# Changes to a nanobody modelled against an ArsR family regulator

Target, an ArsR family transcriptional regulator from Halobacteria: MGQSDRLNAITQLLGDECVQTILKETTQEPMSAAELNEACAASRATVYRRLDELTDRGLLVEQTKPDPDGHHHTVYAASLDRVTIDFVDGEFEVTVTTQQRAADRFTNFIEGLYDE

Starting nanobody, numbered sequentially rather than by an antibody scheme: QVQLVESGGGLVQAGDSLRLSCAASGRTSSLLTMAWFRQAPGKEREFVAAINLFEGSTYYADSVRGRFTISKDNAKNTVNLRMNSLKSEDTAIYYCAASNVLRTSGRLYLSDVNYWGQGTQVTVSS

Folding the sequences together gives this model.
Amino acid sequence: MGQSDRLNAITQLLGDECVQTILKETTQEPMSAAELNEACAASRATVYRRLDELTDRGLLVEQTKPDPDGHHHTVYAASLDRVTIDFVDGEFEVTVTTQQRAADRFTNFIEGLYDE
Amino acid sequence: QVQLVESGGGLVQAGDSLRLSCAASGRTSSLLTMAWFRQAPGKEREFVAAINLFEGSTYYADSVRGRFTISKDNAKNTVNLRMNSLKSEDTAIYYCAASNVLRTSGRLYLSDVNYWGQGTQVTVSS
């Protein structure tokens, strides 16, 4: 059954200390992979893999941030709001909810700069 | 703000096929699930099909399983519903729905829906 496999996938991901750090830090403010690598006790390869896994599940949102020298780099912002695990009729059901208001505030700020 | 625009509805004969499309625009980054619901006259709006926007897994109401196919087009930010072997019981207004909720069962409830389209009429005559 797909629910059991998805329960395992989400619980294993959230149980990873690097993932927990990434989600915690990127809730405060968007952060680059380099900044997150400094925050995580994990290899660069592990950090990039976790960033991809979280982004591929919609739990992080990639954004582009201009550098002071005119180039651009990728930053990540947490989108996760809630994970609920229910046990109903002998089956586990995982419900994932994303943050609309936090992402909307950042995007609204950018869009507000372009509204005349 | 997310805008959903449905297209593809119409009048068809029983046994025919139709393809509905739903284009999503605006601030779509928080969305996890898109779905189709339908509402026949005098009935409650009911779940038809859902798709996980990231993993692409699909889920169907029993009444349409094997006849309807939900799919997404990542390049166009659209979700489609191909409806084959249409029956008169499929006559309804079809609504596109978008949600920041994902359930591993694949089911989406009315209370989960953040955004609705305007609806497109599908009428199946005998």

All structures here are computed models, and the binding outcomes are predictions drawn from them, not measurements.

Design 1. If the binder had glutamate in place of Phe54 and phenylalanine in place of Tyr59, both in CDR2, binding would probably be severely compromised. No reliable pose emerges. In the reference, the best design so far, Phe54 rests against target Asp56, Arg57 and Gly58, while Tyr59 has no steady contact. Exchanging a ring for a charge near target Asp56 may be costly, but the changes are not separated.

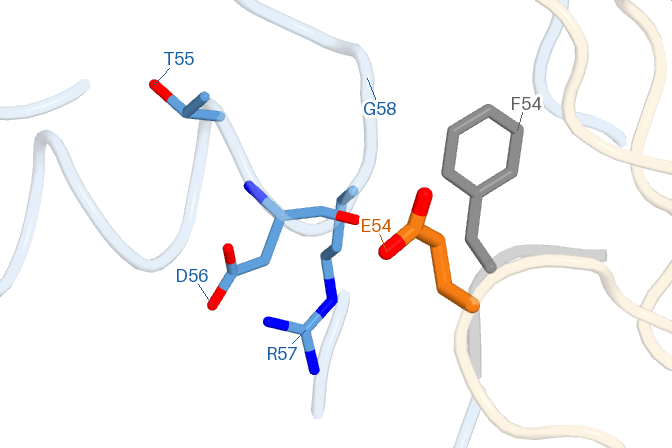
Glutamate in place of Phe54 near target Asp56, Arg57 and Gly58, with the old side chain gray, the new one orange and target residues blue. Dashes in these pictures mark polar contacts in a single prediction; the text goes by what most predictions agree on, which may be fewer bonds.

Design 2. Per the model, threonine in place of Ser30 in CDR1, with tyrosine in place of Ser105 in CDR3, probably impairs recognition. Thr30 keeps the backbone hydrogen bond to target Thr98 but leans on Gln99 instead of Gln100. Tyr105 lies against target Gln3 and Glu93, giving up serine's hydrogen bond to Glu93, and binder Thr104 leaves target Arg6. The larger ring may unsettle this end of CDR3.

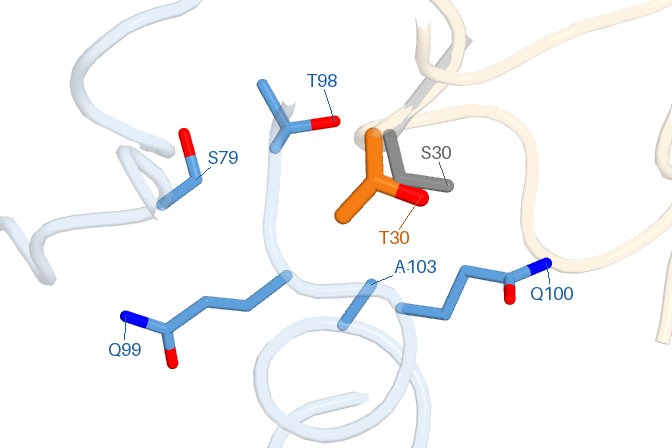
Threonine in place of Ser30, beside target Thr98, Gln99 and Gln100.

Design 3. Should the binder carry asparagine in place of Arg103 in CDR3, its predicted affinity falls sharply, and the model cannot place it with confidence. Arg103 forms a salt bridge with target Glu93 and lies along Thr95, both on a strand. Short, neutral asparagine presumably lacks the reach and charge to do the same.

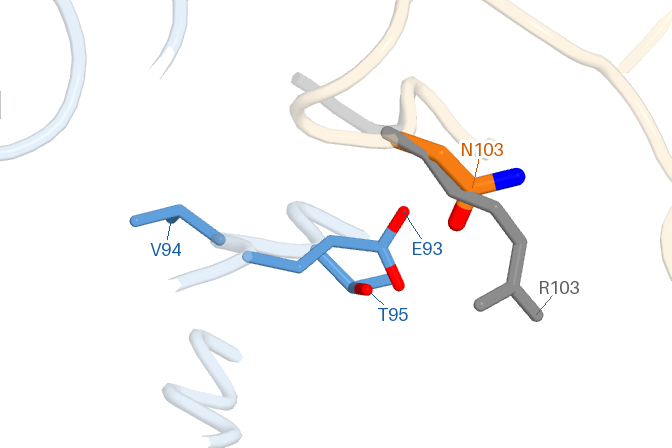
Asparagine in place of Arg103, laid onto the earlier pose near target Glu93 and Thr95.

Design 4. With glutamine in place of Asn114 in CDR3, the predicted grip neither tightens nor loosens. Asn114 only grazes target Gln100, and glutamine finds no lasting partner. Binder Arg27 also stops packing against target Asp104, at no evident cost. The starting design remains the reference.

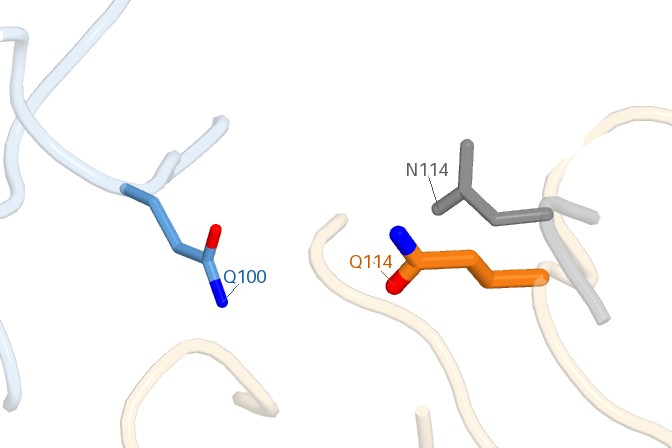
Glutamine in place of Asn114, near target Gln100.

Design 5. If glutamine were put in place of Arg103 and serine in place of Thr104, binding would probably be badly compromised. No dependable pose results. In the reference, Thr104 pairs backbones with target Val94 and packs against Val94 and Arg6. Serine lacks its methyl group and glutamine lacks the charge of Arg103, so either loss could matter.

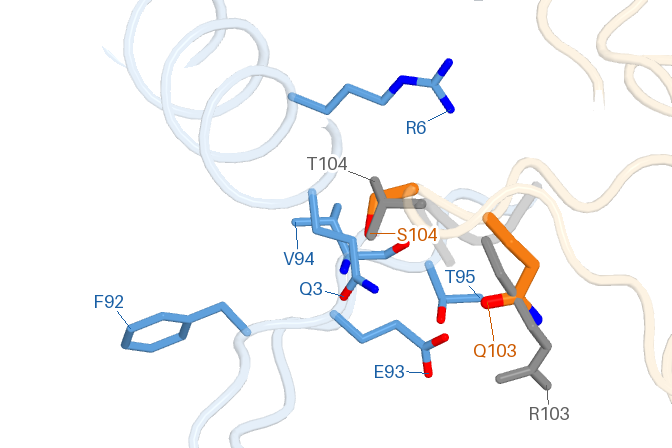
Glutamine in place of Arg103 and serine in place of Thr104, laid onto the earlier pose near target Arg6, Glu93, Val94 and Thr95.

Design 6. Per the model, tryptophan in place of Leu102 in CDR3 probably enhances recognition greatly. Leucine offers only a backbone hydrogen bond with target Val96. Tryptophan keeps it and adds packing against Val96 and Arg6, its broad ring apparently spanning the space between strand and helix. Binder Arg103 now packs against target Glu93, although binder Glu55 loses its salt bridge to target Arg6. This becomes the reference.

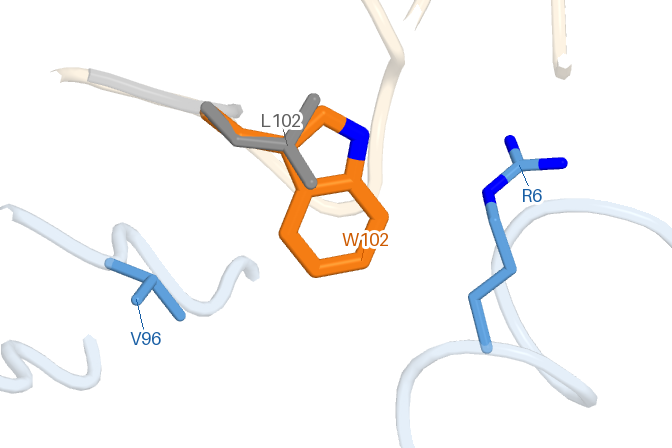
Tryptophan in place of Leu102, with target Arg6 and Val96.

Design 7. Should the binder carry aspartate in place of Arg27 in CDR1, its predicted affinity holds steady. A salt bridge with target Asp104 gives way to one with target Arg101, and binder Tyr115 picks up a hydrogen bond to Asp104. Either charge finds a partner here, which may explain the even trade. The change is not kept.

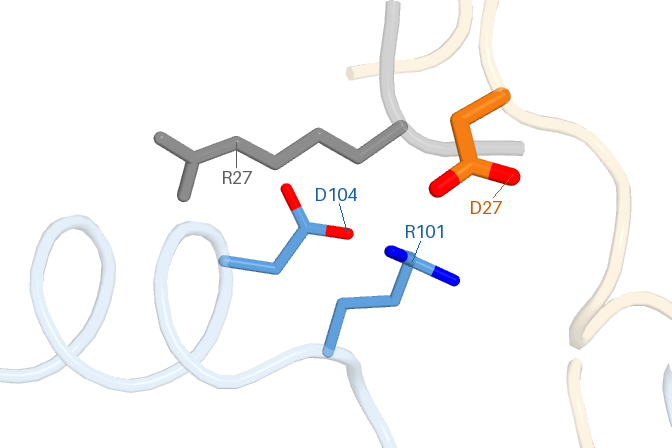
Aspartate in place of Arg27, near target Arg101 and Asp104.

Design 8. With aspartate in place of Phe54, the modelled grip loosens. Aspartate still touches target Asp56 and Arg57 but no longer reaches Gly58. This helix end seems to prefer the coverage of a large ring to a small acid.

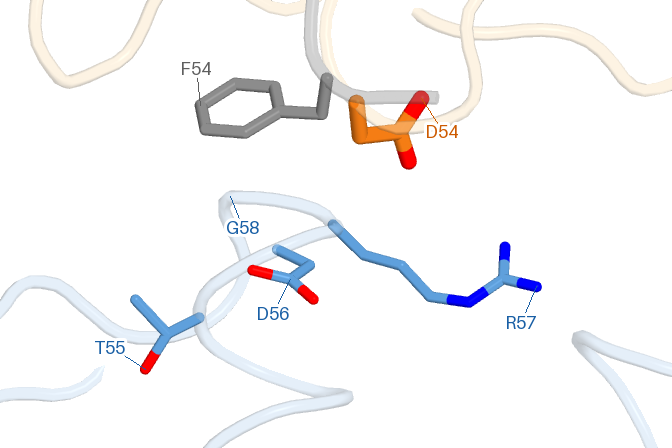
Aspartate in place of Phe54, near target Asp56, Arg57 and Gly58.

Design 9. If isoleucine were put in place of Thr104, binding would probably be improved. A hydrogen bond to the backbone of target Val94 goes with the hydroxyl, but the backbone pairing survives, and packing extends from target Arg6 and Val94 to Gln3, Leu7 and Glu93. Binder Ser105 gains a backbone hydrogen bond to Glu93. The larger nonpolar side chain appears to fill the helix–strand junction better, and this becomes the reference.

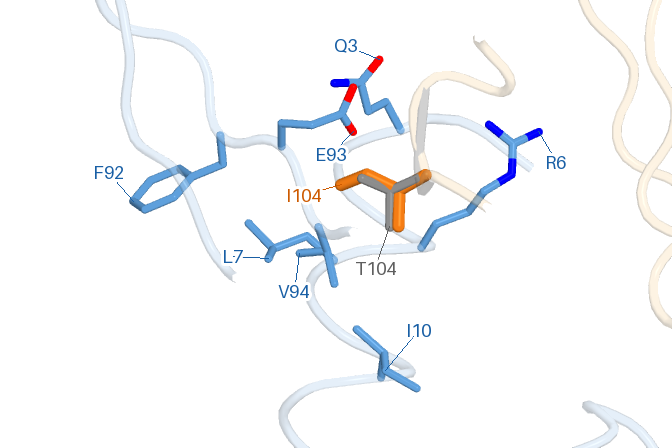
Isoleucine in place of Thr104, among target Gln3, Arg6, Leu7, Glu93 and Val94.

Design 10. Per the model, arginine in place of Glu55 with valine in place of Tyr59, both in CDR2, probably impairs recognition severely. No trustworthy pose is found. In the current reference Glu55 again forms a salt bridge with target Arg6, which arginine cannot do. Tyr59 has no steady target contact but might support the binder's own structure, so the cause is unresolved.

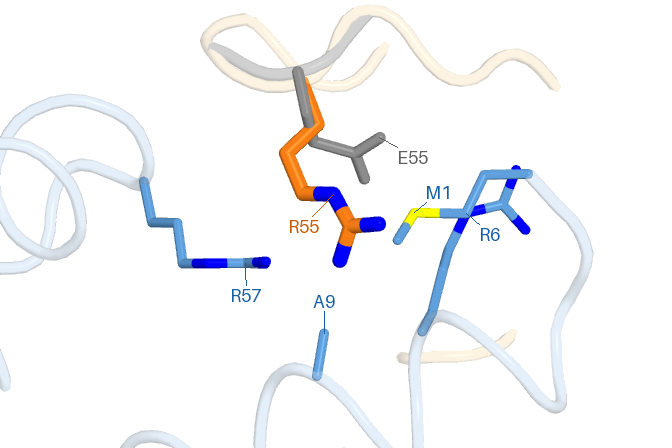
Arginine in place of Glu55, laid onto the earlier pose near target Arg6 and Arg57.

Design 11. Should the binder carry tyrosine in place of Ser30 and arginine in place of Glu55, its predicted affinity rises. Tyr30 retains the backbone hydrogen bond to target Thr98 and covers Gln99 as well as Gln100, while binder Asn100 gains packing on Thr98. Arg55 gives up the salt bridge and lies against target Arg57 despite their like charges. Neither change can be credited alone, but Arg55 is tolerated here, which casts suspicion on Val59 in design 10. Both changes enter the reference.

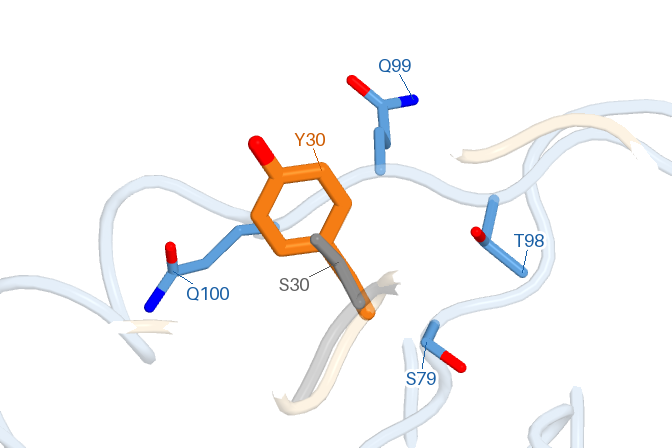
Tyrosine in place of Ser30, beside target Thr98, Gln99 and Gln100.

Design 12. With glycine in place of Asn100 and asparagine in place of Arg103, both in CDR3, the predicted grip loosens drastically, leaving no credible pose. Asn100 holds target Thr98 through backbone and side chain, and glycine has no side chain to offer. Arg103 now packs against target Glu93 and Thr95 and hydrogen-bonds to Thr95. Asn103 alone abolished a reliable pose in design 3, so glycine's share is unknown.

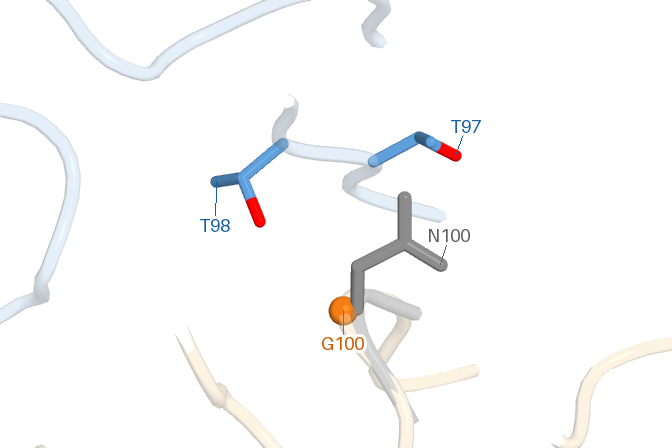
Glycine in place of Asn100, laid onto the earlier pose near target Thr97 and Thr98.

Design 13. If the binder had asparagine in place of Phe54 and glutamate in place of Trp102, binding would probably be heavily compromised. Asn54 hydrogen-bonds to the backbone of target Asp56 but loses Gly58. Glu102 keeps only the backbone bond with target Val96, shedding the packing on Val96 and Arg6. Binder Arg103 and Ser105 lose contacts with target Glu93, and binder Arg55 approaches the like-charged target Arg6. Polar groups seem poor substitutes for these rings.

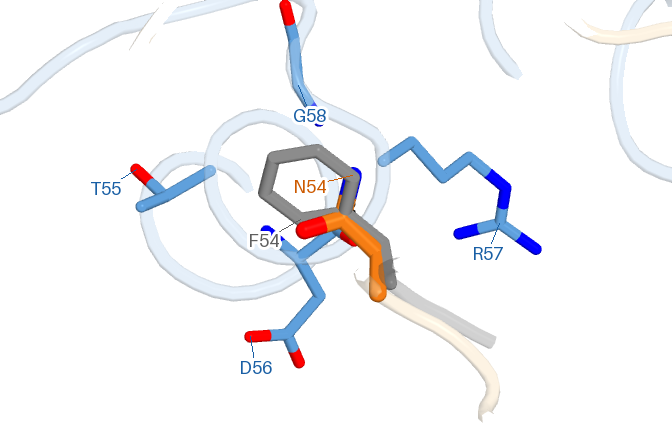
Asparagine in place of Phe54, near target Asp56, Arg57 and Gly58.

Design 14. Per the model, lysine in place of Arg55 with valine in place of Arg103 probably impairs recognition profoundly. The pose becomes too uncertain to read. Lysine conserves the charge beside target Arg57, whereas valine can neither hydrogen-bond to target Thr95 through its side chain nor match arginine's reach. Position 103 is the likelier cause, given design 3.

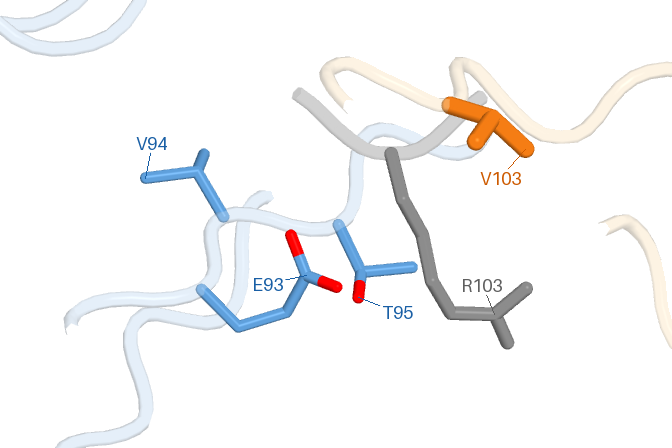
Valine in place of Arg103, laid onto the earlier pose near target Glu93 and Thr95.

Design 15. Should the binder carry glycine in place of Ser57 in CDR2 and alanine in place of Val101 in CDR3, its predicted affinity falls. Serine and glycine alike only brush target Arg6. Val101 skims target Thr95, Val96 and Thr97, and alanine misses Thr95, while binder Arg55 gains packing on target Asp56. These small shifts do not explain the result.

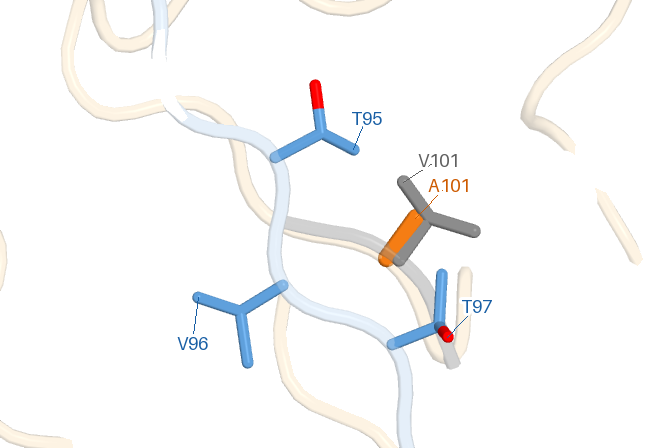
Alanine in place of Val101, near target Thr95, Val96 and Thr97.

Design 16. With isoleucine in place of Leu32 in CDR1, the computed grip loosens. Leucine sits against target Gly58, Val96 and Thr98, whereas its isomer merely grazes Arg57, Val96 and Thr98. Shape appears to matter, since isoleucine branches closer to the backbone.

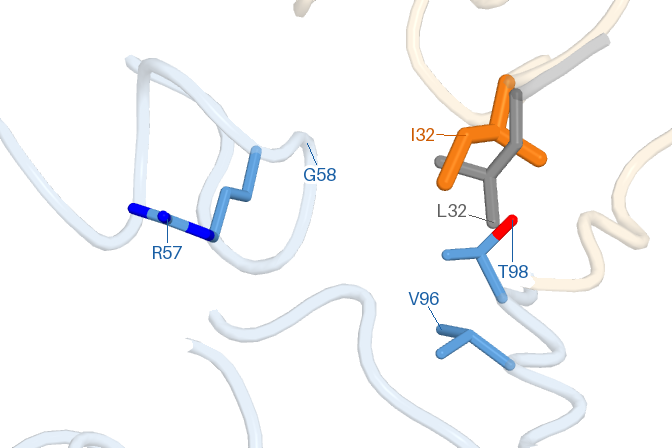
Isoleucine in place of Leu32, near target Arg57, Gly58, Val96 and Thr98.

Design 17. If glutamine were put in place of Arg103, binding would probably be greatly compromised. Glutamine preserves the packing and hydrogen bond with target Thr95 but loses Glu93, and binder Ser105 also loses its hydrogen bonds to Glu93. Arginine's length and positive charge appear to hold this part of CDR3 against the acidic residue.

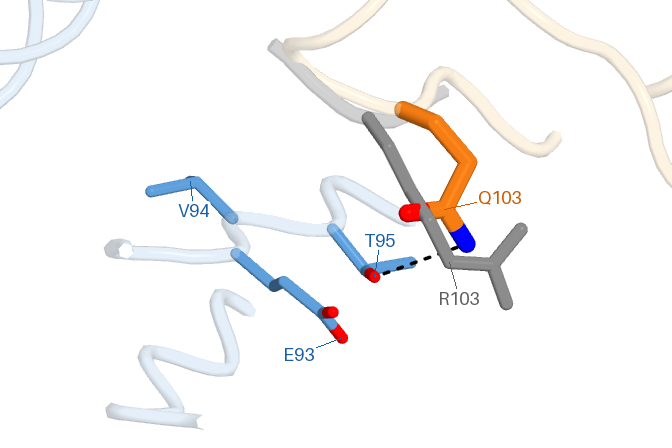
Glutamine in place of Arg103, near target Glu93 and Thr95.

Design 18. Per the model, histidine in place of Phe54 with threonine in place of Ile104 probably impairs recognition. His54 retains target Arg57 and Gly58 but loses Asp56. Thr104 recovers its hydrogen bond to the backbone of target Val94 but stops packing on Gln3, Leu7 and Glu93, and binder Trp102 leaves target Arg6. Reversing design 9 could account for the decline, so histidine's effect remains open.

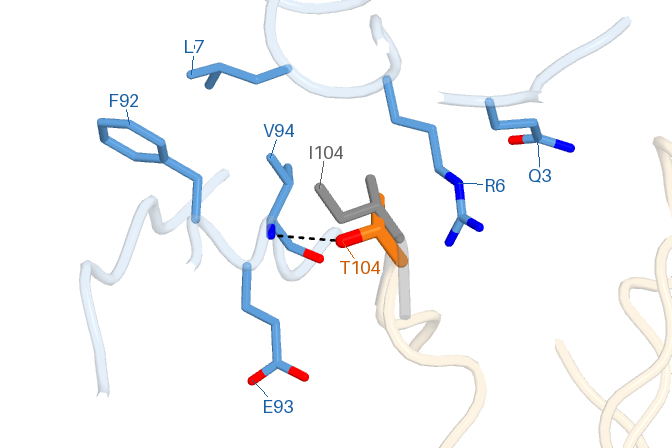
Threonine in place of Ile104, among target Gln3, Arg6, Leu7, Glu93 and Val94.

Design 11 is the best overall, carrying Tyr30, Arg55, Trp102 and Ile104. It has a confidently modelled interface and is predicted to bind far better than the start.

Final nanobody: QVQLVESGGGLVQAGDSLRLSCAASGRTSYLLTMAWFRQAPGKEREFVAAINLFRGSTYYADSVRGRFTISKDNAKNTVNLRMNSLKSEDTAIYYCAASNVWRISGRLYLSDVNYWGQGTQVTVSS

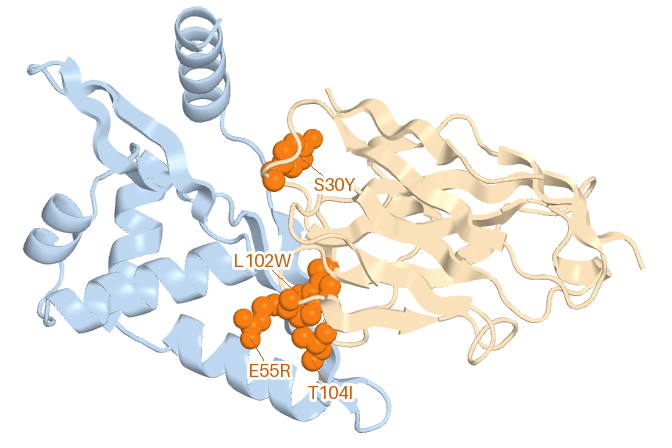
The final complex, with the target pale blue, the binder pale orange and side chains that differ from the start as orange spheres.

The predictions favor a CDR3 that pairs its backbone with the target strand, through binder positions 100, 102 and 104 against target Thr98, Val96 and Val94. They favor large hydrophobic side chains between that strand and the helix bearing Arg6: tryptophan at binder position 102 and isoleucine at 104. Binder Arg103 is preferred beside target Glu93 and Thr95, with Ser105 hydrogen-bonding to Glu93. Around target Gly58, the models favor the binder's Phe54 ring and the shape of its Leu32. Binder Tyr30 and Arg55 are supported only as a pair, while positions 27 and 114 tolerate the changes tried.

The predictions argue against shorter, neutral residues at binder position 103, small polar ones at 54, and isoleucine at 32. Replacing binder Tyr59, or trimming Ser57 and Val101, also calls for caution despite their scant contact with the target, although none of these changes is tested alone.